Substitutions in an antibody against a ParB N-terminal domain-containing protein

Our starting design is an antibody Fv that sits across two stretches of its target, a ParB N-terminal domain-containing protein from Alphaproteobacteria. Every structure and outcome here comes from computation, and only experiments could confirm them.

The target sequence: MRKQYHFRPSPGGGFYAWDVSRLIELASDLPVTPVPLSEIAELHENWWFQTDDAVPTPAAMLRHFALMHDTDLRHPILLCAQGRVMDGMHRIMKAAWEGRAMLGAKRFEETPPPDHANVMPDDLDYD

The starting design: VH: QVQLVQSGAEVKKPGASVKVSCKASGYTFTKYAIHWVRQAPGQGLEWMGYINLYLGLIKYNEKFRGKATMTSDTSASTAYMELSSLRSDDTAVYYCARSNRKSFSLEYWGQGTTVTVSS VL: DIVMTQSPSTLSASVGDRVTITCKASQDVSALLAWYQQKPGKAPKLLISDASTLQSGVPSRFSGSGSGTEFTLTISSLQPDDFATYFCQQNEVAPYTFGQGTKLEIK

Predicted starting complex, target first:
């Protein structure tokens, strides 16, 4: 079972990181509501390729398309308190590909604090 | 005020092609999808596809793949649909329509472009 | 493709009548169902989005209800301007299919 993290840039030049499994647990009691794909600005932002060694090669993109194909749209995405994506970008891509206008989301009332601050993705445990 | 203004009626012979334009005004063109819908004489409505300018995606109803080609010119706020290899059963009114941002309900419609294919 | 089936195909009614048009989806489309009105020689006009949301400028005698696979459009007191053809459309997933239409005629 591979650990996944959600990253956001931190002021110190590294990243804040959230353990996605922990986010899912914290969101367990939140209601599922539909969110329009037109409101998901992160589709137009650099999502996975945020470090100098994270390059969007065709092989890297192919791995993301494979992950998109394998996702299950019955699982809601996770949004922070400001409505920004914390988990589910591959599900968002799949919904867009299928021509869906909306998908299910859980939105935190208060954004959980990150599990790590000022880290690089390679510094974290994925096993 | 949102407006969609389509190009005028076309009379074509079988085997020709036609390109219908849909000029949008009154909103930010690149933040919405433009859909194309056809209506054959005395018939219902058929969804042909869209160009989703927000996502940069084009999606066709498979019935019209290879028949229709949807493009846009964002600098002119204009969507286009080209129909190739016209046959008599392509005779129809072709509408463009803009969906709303929450769903793909077709909120604003062009006036329609009649394409008549006859020998 | 999701098949949208409207009933009835033709409906004759008088001014002042309450009329109901039904739309059935071949699979669950949640609430992503729109209703359109079309008069001869004119483009369709959106009446109802998201099963029940009345479009701005549409008279309150129009209402929509339903979710999942069954939906209704109701006109509470028919007016002369309401004689037209009505279409439902699902927009849950492409292709965004329409129903066959219901022609509402004056009796």
């Amino acid at each position: 079972m591979r650990k996944q993290y959600h990253f956001r840039p931190s002021p110190g030049g590294g990243f804040y990181a959230w353990d996605v499994s922990r986010l899912i647990e914290l969101a367990s009691d939140l209601p599922v509501t539909p969110v329009p794909l037109s409101e998901i600005a992160e589709l137009h932002e650099n999502w996975w390729f945020q470090t100098d060694d994270a390059v969007p090669t065709p092989a890297a993109m192919l791995r993301h398309f494979a992950l998109m194909h394998d996702t299950d749209l019955r699982h809601p995405i996770l949004l922070c308190a400001q409505g920004r994506v914390m988990d589910g970008m591959h599900r968002i891509m799949k919904a867009a590909w299928e021509g869906r206008a909306m998908l299910g989301a859980k939105r935190f009332e208060e954004t959980p604090p990150p599990d790590h601050a000022n880290v690089m993705p390679d510094d974290l445990d994925y096993d | 005020q949102v407006q969609l203004v389509q190009s005028g009626a076309e009379v074509k012979k079988p085997g020709a092609s036609v390109k219908v334009s849909c000029k949008a005004s009154g909103y930010t063109f690149t933040k919405y999808a433009i859909h194309w819908v056809r209506q054959a004489p005395g018939q219902g409505l058929e969804w042909m596809g869209y160009i989703n300018l927000y996502l940069g995606l084009i999606k066709y109803n498979e019935k019209f793949r290879g028949k229709a080609t949807m493009t846009s010119d964002t600098s002119a706020s204009t969507a286009y649909m080209e129909l190739s290899s016209l046959r008599s059963d392509d005779t129809a009114v072709y509408y463009c329509a803009r969906s709303n941002r929450k769903s793909f309900s077709l909120e604003y419609w062009g006036q329609g472009t009649t394409v008549t294919v006859s020998s | 493709d999701i098949v949208m089936t409207q009933s009835p195909s033709t409906l004759s009614a008088s001014v002042g009548d309450r009329v109901t048009i039904t739309c059935k989806a071949s699979q669950d489309v949640s609430a992503l169902l729109a209703w359109y009105q079309q008069k001869p020689g004119k483009a369709p006009k959106l009446l109802i989005s998201d099963a029940s949301t009345l479009q701005s400028g549409v008279p309150s005698r129009f209402s929509g209800s339903g979710s999942g696979t069954e939906f209704t459009l109701t006109i509470s007191s028919l007016q002369p301007d309401d004689f037209a053809t009505y279409f439902c459309q699902q927009n849950e997933v492409a292709p965004y299919t329409f129903g066959q239409g219901t022609k509402l005629e004056i009796k």

Numbering is sequential along each chain. At one stretch, VH Y54, R101 and K102 lie against the patch formed by target P36, S38 and H44. At the other, target A96 through A101 meets VH L57, K59 and F104, together with VL E92, V93 and Y96.

1. What does VL A94Q do in CDR-L3? It weakens the modelled interaction, so we keep the starting design. The alanine only grazes target E98 and G99, and the glutamine cannot be placed reliably. A longer side chain may lack room here, though that is an inference.

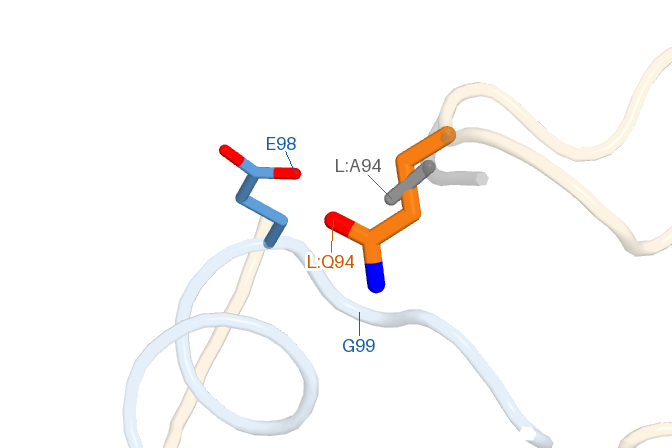
VL A94Q beside target E98 and G99, with the old side chain in gray, the new one in orange and target residues in blue. Only one of the repeated predictions is pictured each time, with dashes for its possible hydrogen bonds; the discussion ignores those that don't recur across predictions.

2. What about VH Y54D, in CDR-H2? The modelled interaction gets stronger, and this candidate becomes the best design so far. Tyrosine rests against target S38 and hydrogen bonds through its own backbone to target H44, whereas aspartate bonds to H44 with its side chain. Elsewhere, VH L57 gains contact with target W97 and VH K102 forms a salt bridge with target E39, while VL V93 leaves target E98. The benefit may come from this wider resettling as much as from the aspartate's bond.

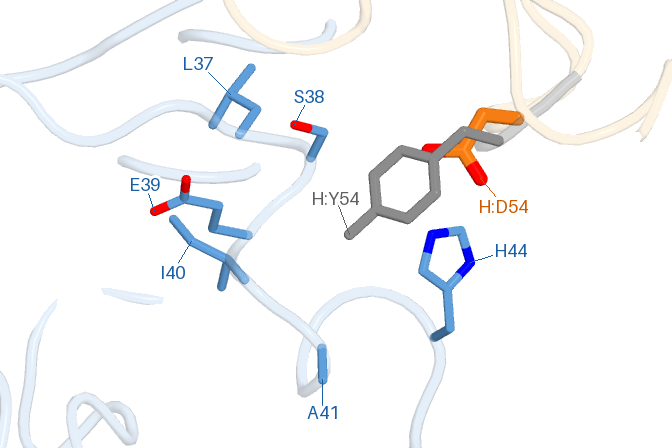
VH Y54D with target L37 through A41 and H44.

3. How does the CDR-H3 substitution VH R101S fare? The modelled interaction becomes far weaker, and arginine stays. It lies against target S38 and hydrogen bonds with it in both directions, each residue reaching the other's backbone. Serine has no dependable modelled position, but is probably too short to reproduce that arrangement.

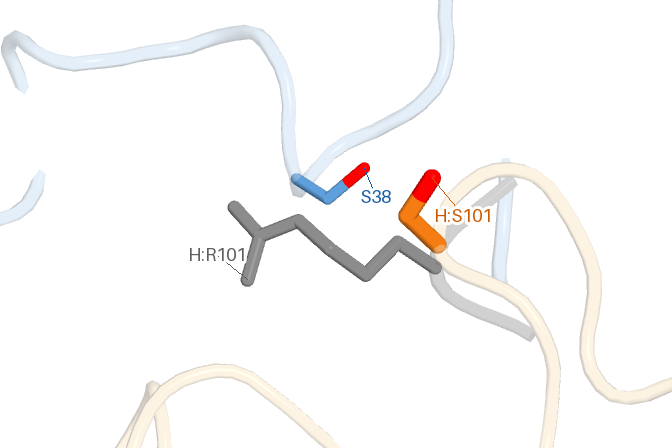
VH R101S beside target S38.

4. What happens with VL Y96H, in CDR-L3? We get a stronger modelled interaction and carry histidine forward. Both rings hydrogen bond to the backbone of target G99, so the differences lie elsewhere. VH F104 settles against target R100, VL V93 regains target E98, and VL A94 makes a backbone-to-backbone hydrogen bond with that same glutamate. VH D54 loses its bond to target H44. The smaller ring may let CDR-L3 fit more closely against the target.

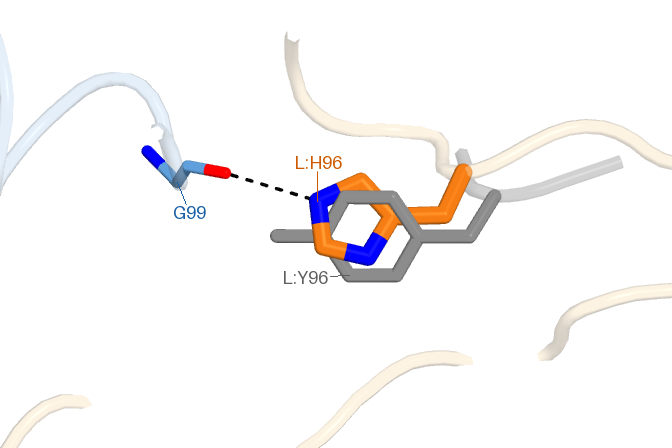
VL Y96H beside target G99.

5. Back in CDR-H3, what follows from VH K102M? The modelled interaction weakens sharply, so lysine remains. It leans on target P36, while the methionine's placement is uncertain. Methionine offers similar length without the charge, and the salt bridge seen earlier with target E39 suggests that charge could matter.

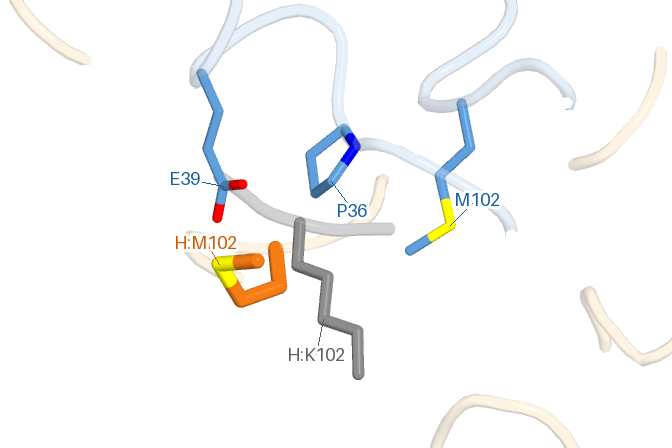
VH K102M laid onto the earlier design's pose, with target P36, E39 and M102.

6. Where does VH R101N take us? To a weaker modelled interaction, and we set the candidate aside. Asparagine keeps the hydrogen bond from its own backbone to target S38, but lacks arginine's packing and its bond to the serine's backbone. VL L32 also loses touch with target M102. The side chain's reach seems to count.

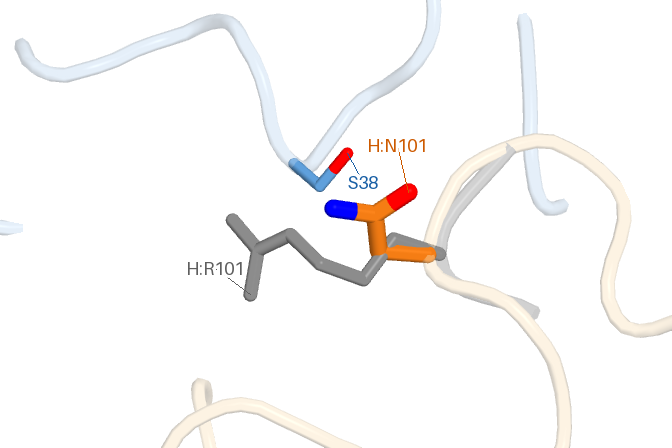
VH R101N beside target S38.

7. Does VL N91T, in CDR-L3, make a difference? Yes, the modelled interaction strengthens, and threonine joins the best design so far. Asparagine has no lasting contact with the target, and threonine only brushes target A101. These contacts do not explain the gain; an effect on the loop's shape is one possibility.

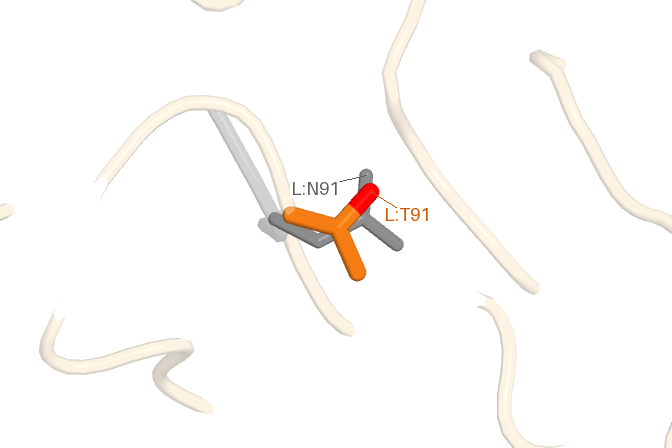
VL N91T, with no target residue near enough to be drawn.

8. With VL T91 in place, how does VH R101N behave? The modelled interaction is much weaker than in the best design so far, so we retain arginine. Asparagine now keeps both its backbone hydrogen bond and the packing against target S38, and VH D54 regains its bond to target H44. Still missing is the side-chain bond to the backbone of target S38, a likely contributor to both asparagine results.

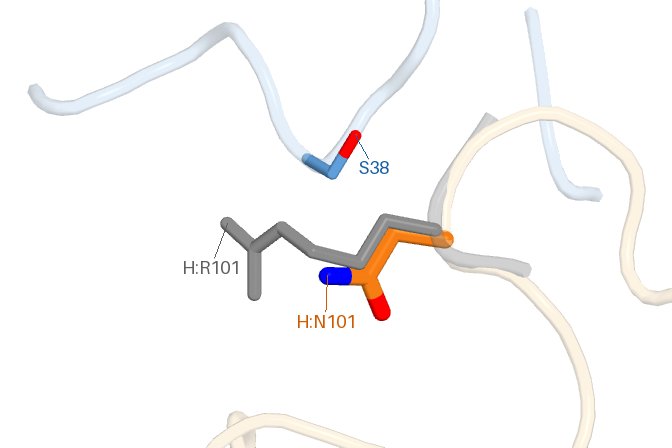
VH R101N with target S38.

9. What comes of putting a ring into CDR-H2 with VH K59F? The modelled interaction gets weaker, and lysine is kept. Its amino group hydrogen bonds to the backbone of target W97, and it lies along target E98. Phenylalanine only skims those residues, although VL A94 gains contact with target G99. This helix end appears to suit a flexible hydrogen-bond donor, a role the phenyl ring cannot fill.

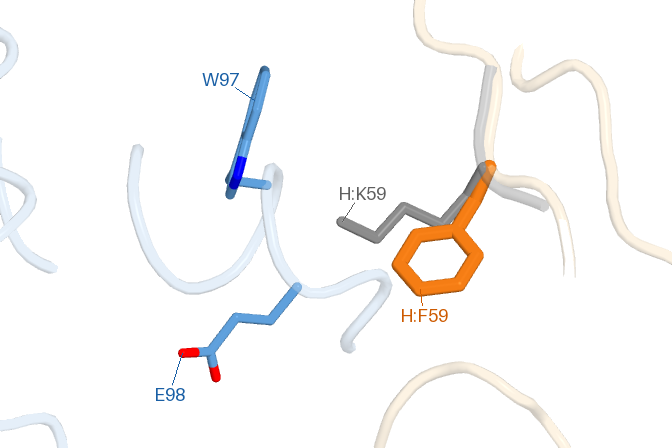
VH K59F beside target W97 and E98.

10. And a ring bearing a hydroxyl, as in VH R101Y? This candidate has a far weaker modelled interaction and is dropped. Arginine's bonds and packing at target S38 give way to glancing contact with target S38 and A101. VH F104 comes away from target R100, while VH D54 recovers its bond to target H44. Tyrosine can donate a hydrogen bond, but its rigid ring probably cannot follow arginine's path.

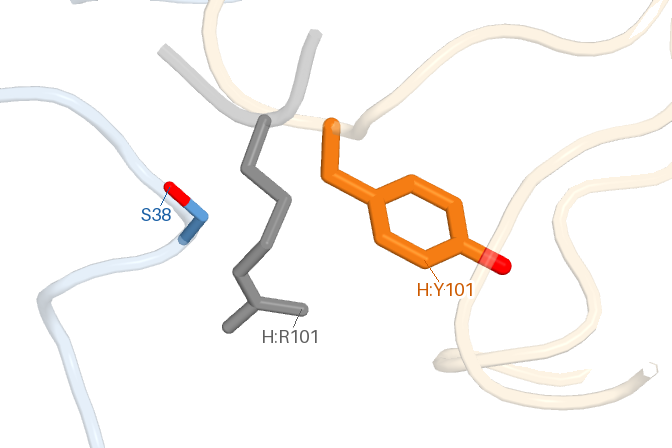
VH R101Y beside target S38.

11. What if VL H96Y is made now that VL T91 is present? The modelled interaction weakens, so histidine stays. Tyrosine preserves the hydrogen bond to the backbone of target G99 and adds packing there, but VH L57 loses target A96 and VH F104 loses target R100. Both comparisons at this position suggest that the larger ring compromises the fit elsewhere.

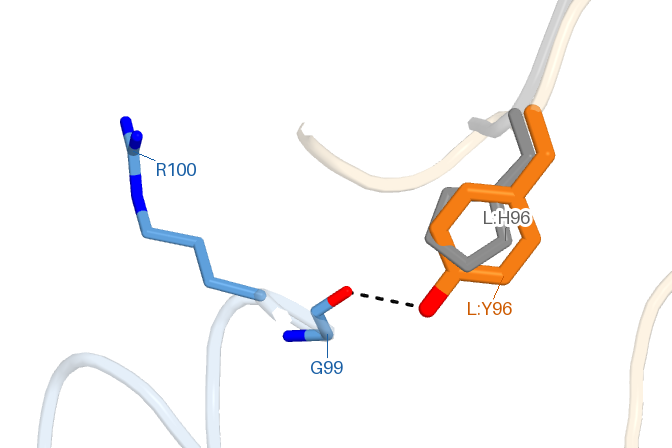
VL H96Y with target G99 and R100.

12. How does the design respond to VH S103I in CDR-H3? The modelled interaction is essentially unchanged, and we stay with serine. Either side chain makes only faint contact with target A101 and M102, so the added hydrophobic bulk apparently finds little to do.

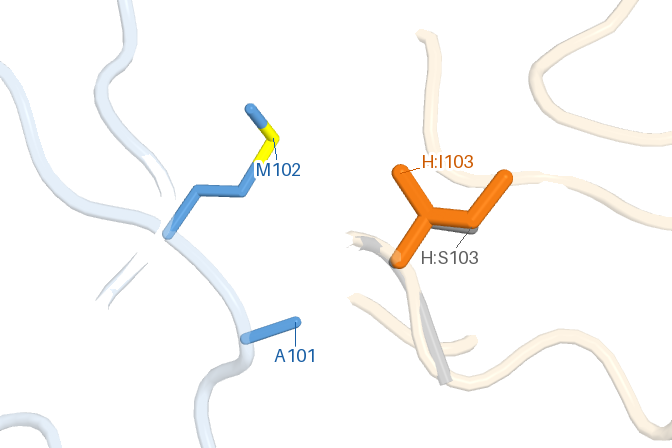
VH S103I beside target A101 and M102.

13. What is the effect of VL E92Y in CDR-L3? A weaker modelled interaction results, leaving glutamate in place. Glutamate forms a salt bridge with target R100, while tyrosine hydrogen bonds to that arginine and rests against it. The neutral contacts seem not to repay the loss of the charge pair.

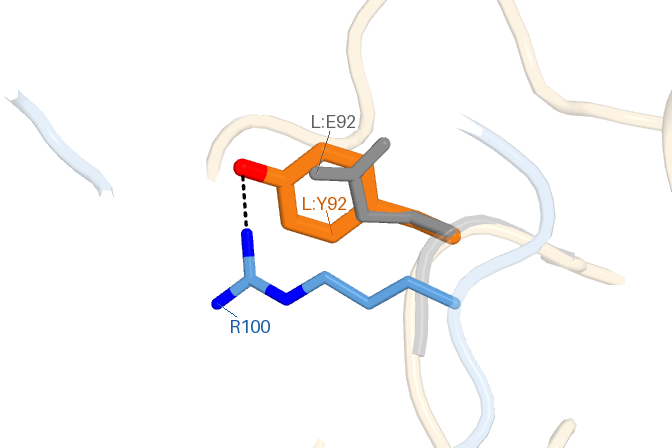
VL E92Y beside target R100.

14. One position along, what does VL V93Y bring? It makes the modelled interaction weaker, and we keep valine. Valine nestles against target E98 and R100; tyrosine holds only the latter. The hydrogen bonds from VH K59 to target W97 and from VL A94 to target E98 disappear, though VH D54 again reaches target H44. The bulky ring may push the antibody off this stretch of backbone.

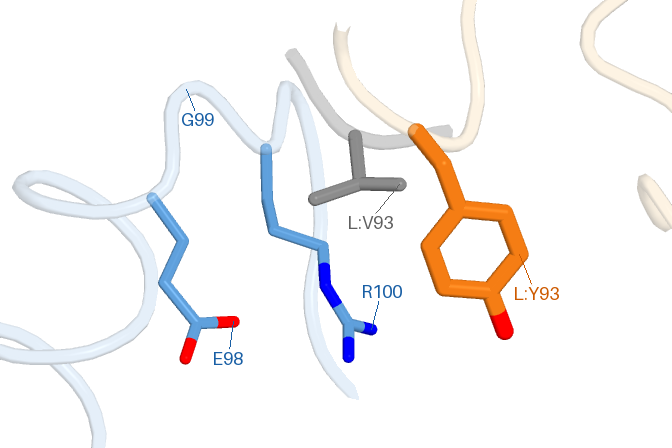
VL V93Y with target E98, G99 and R100.

15. How does VH L57G play out in CDR-H2? The modelled interaction gets weaker, so leucine is retained. Leucine covers target A96 and W97, whereas glycine makes no persistent contact. Lost hydrophobic packing is the simplest reading, and extra loop flexibility may contribute.

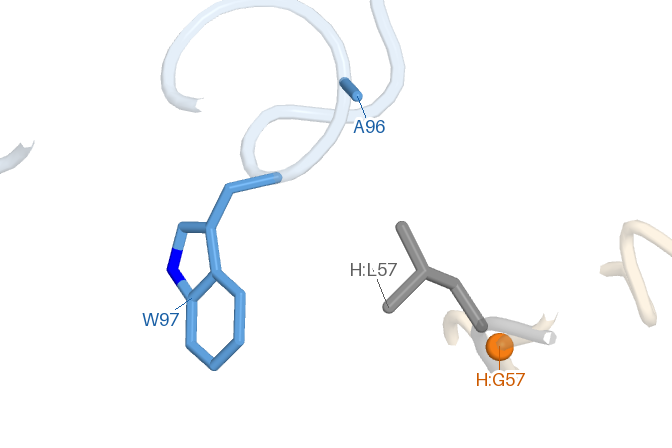
VH L57G beside target A96 and W97.

The best design overall is candidate 7, carrying VH Y54D, VL Y96H and VL N91T. Its modelled interaction is far stronger than the starting design's, and its interface is predicted with moderate confidence.

Its sequence: VH: QVQLVQSGAEVKKPGASVKVSCKASGYTFTKYAIHWVRQAPGQGLEWMGYINLDLGLIKYNEKFRGKATMTSDTSASTAYMELSSLRSDDTAVYYCARSNRKSFSLEYWGQGTTVTVSS VL: DIVMTQSPSTLSASVGDRVTITCKASQDVSALLAWYQQKPGKAPKLLISDASTLQSGVPSRFSGSGSGTEFTLTISSLQPDDFATYFCQQTEVAPHTFGQGTKLEIK

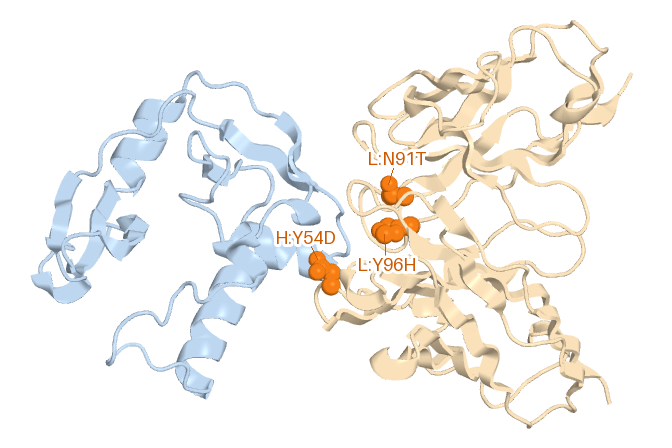
The whole final complex, with the target in pale blue, the binder in pale orange and the side chains that differ from the start as orange spheres.

So what does this target want from a binder? Around target P36 and S38, the predictions favor long, positively charged side chains in CDR-H3: VH R101 to reach the serine's backbone, and VH K102 to lie against the proline. Every replacement tried at these positions weakens the modelled interaction, usually by a wide margin.

Along target A96 to A101, they favor a hydrophobic side chain at VH L57, donors to the target backbone at VH K59 and VL H96, and an acid at VL E92 opposite target R100. Compact residues are preferred at VL V93 and A94, beside target E98. VH F104, VH L55 and VL L32 add packing against target R100 and A101, L43, and M102 respectively, though no candidate tests them.

The predictions also prefer VH D54 and VL T91, although neither has a firm target contact in the final model. They argue against removing the interface charges tested, stripping away the side chain of VH L57, or adding bulk at VL positions 93, 94 and 96.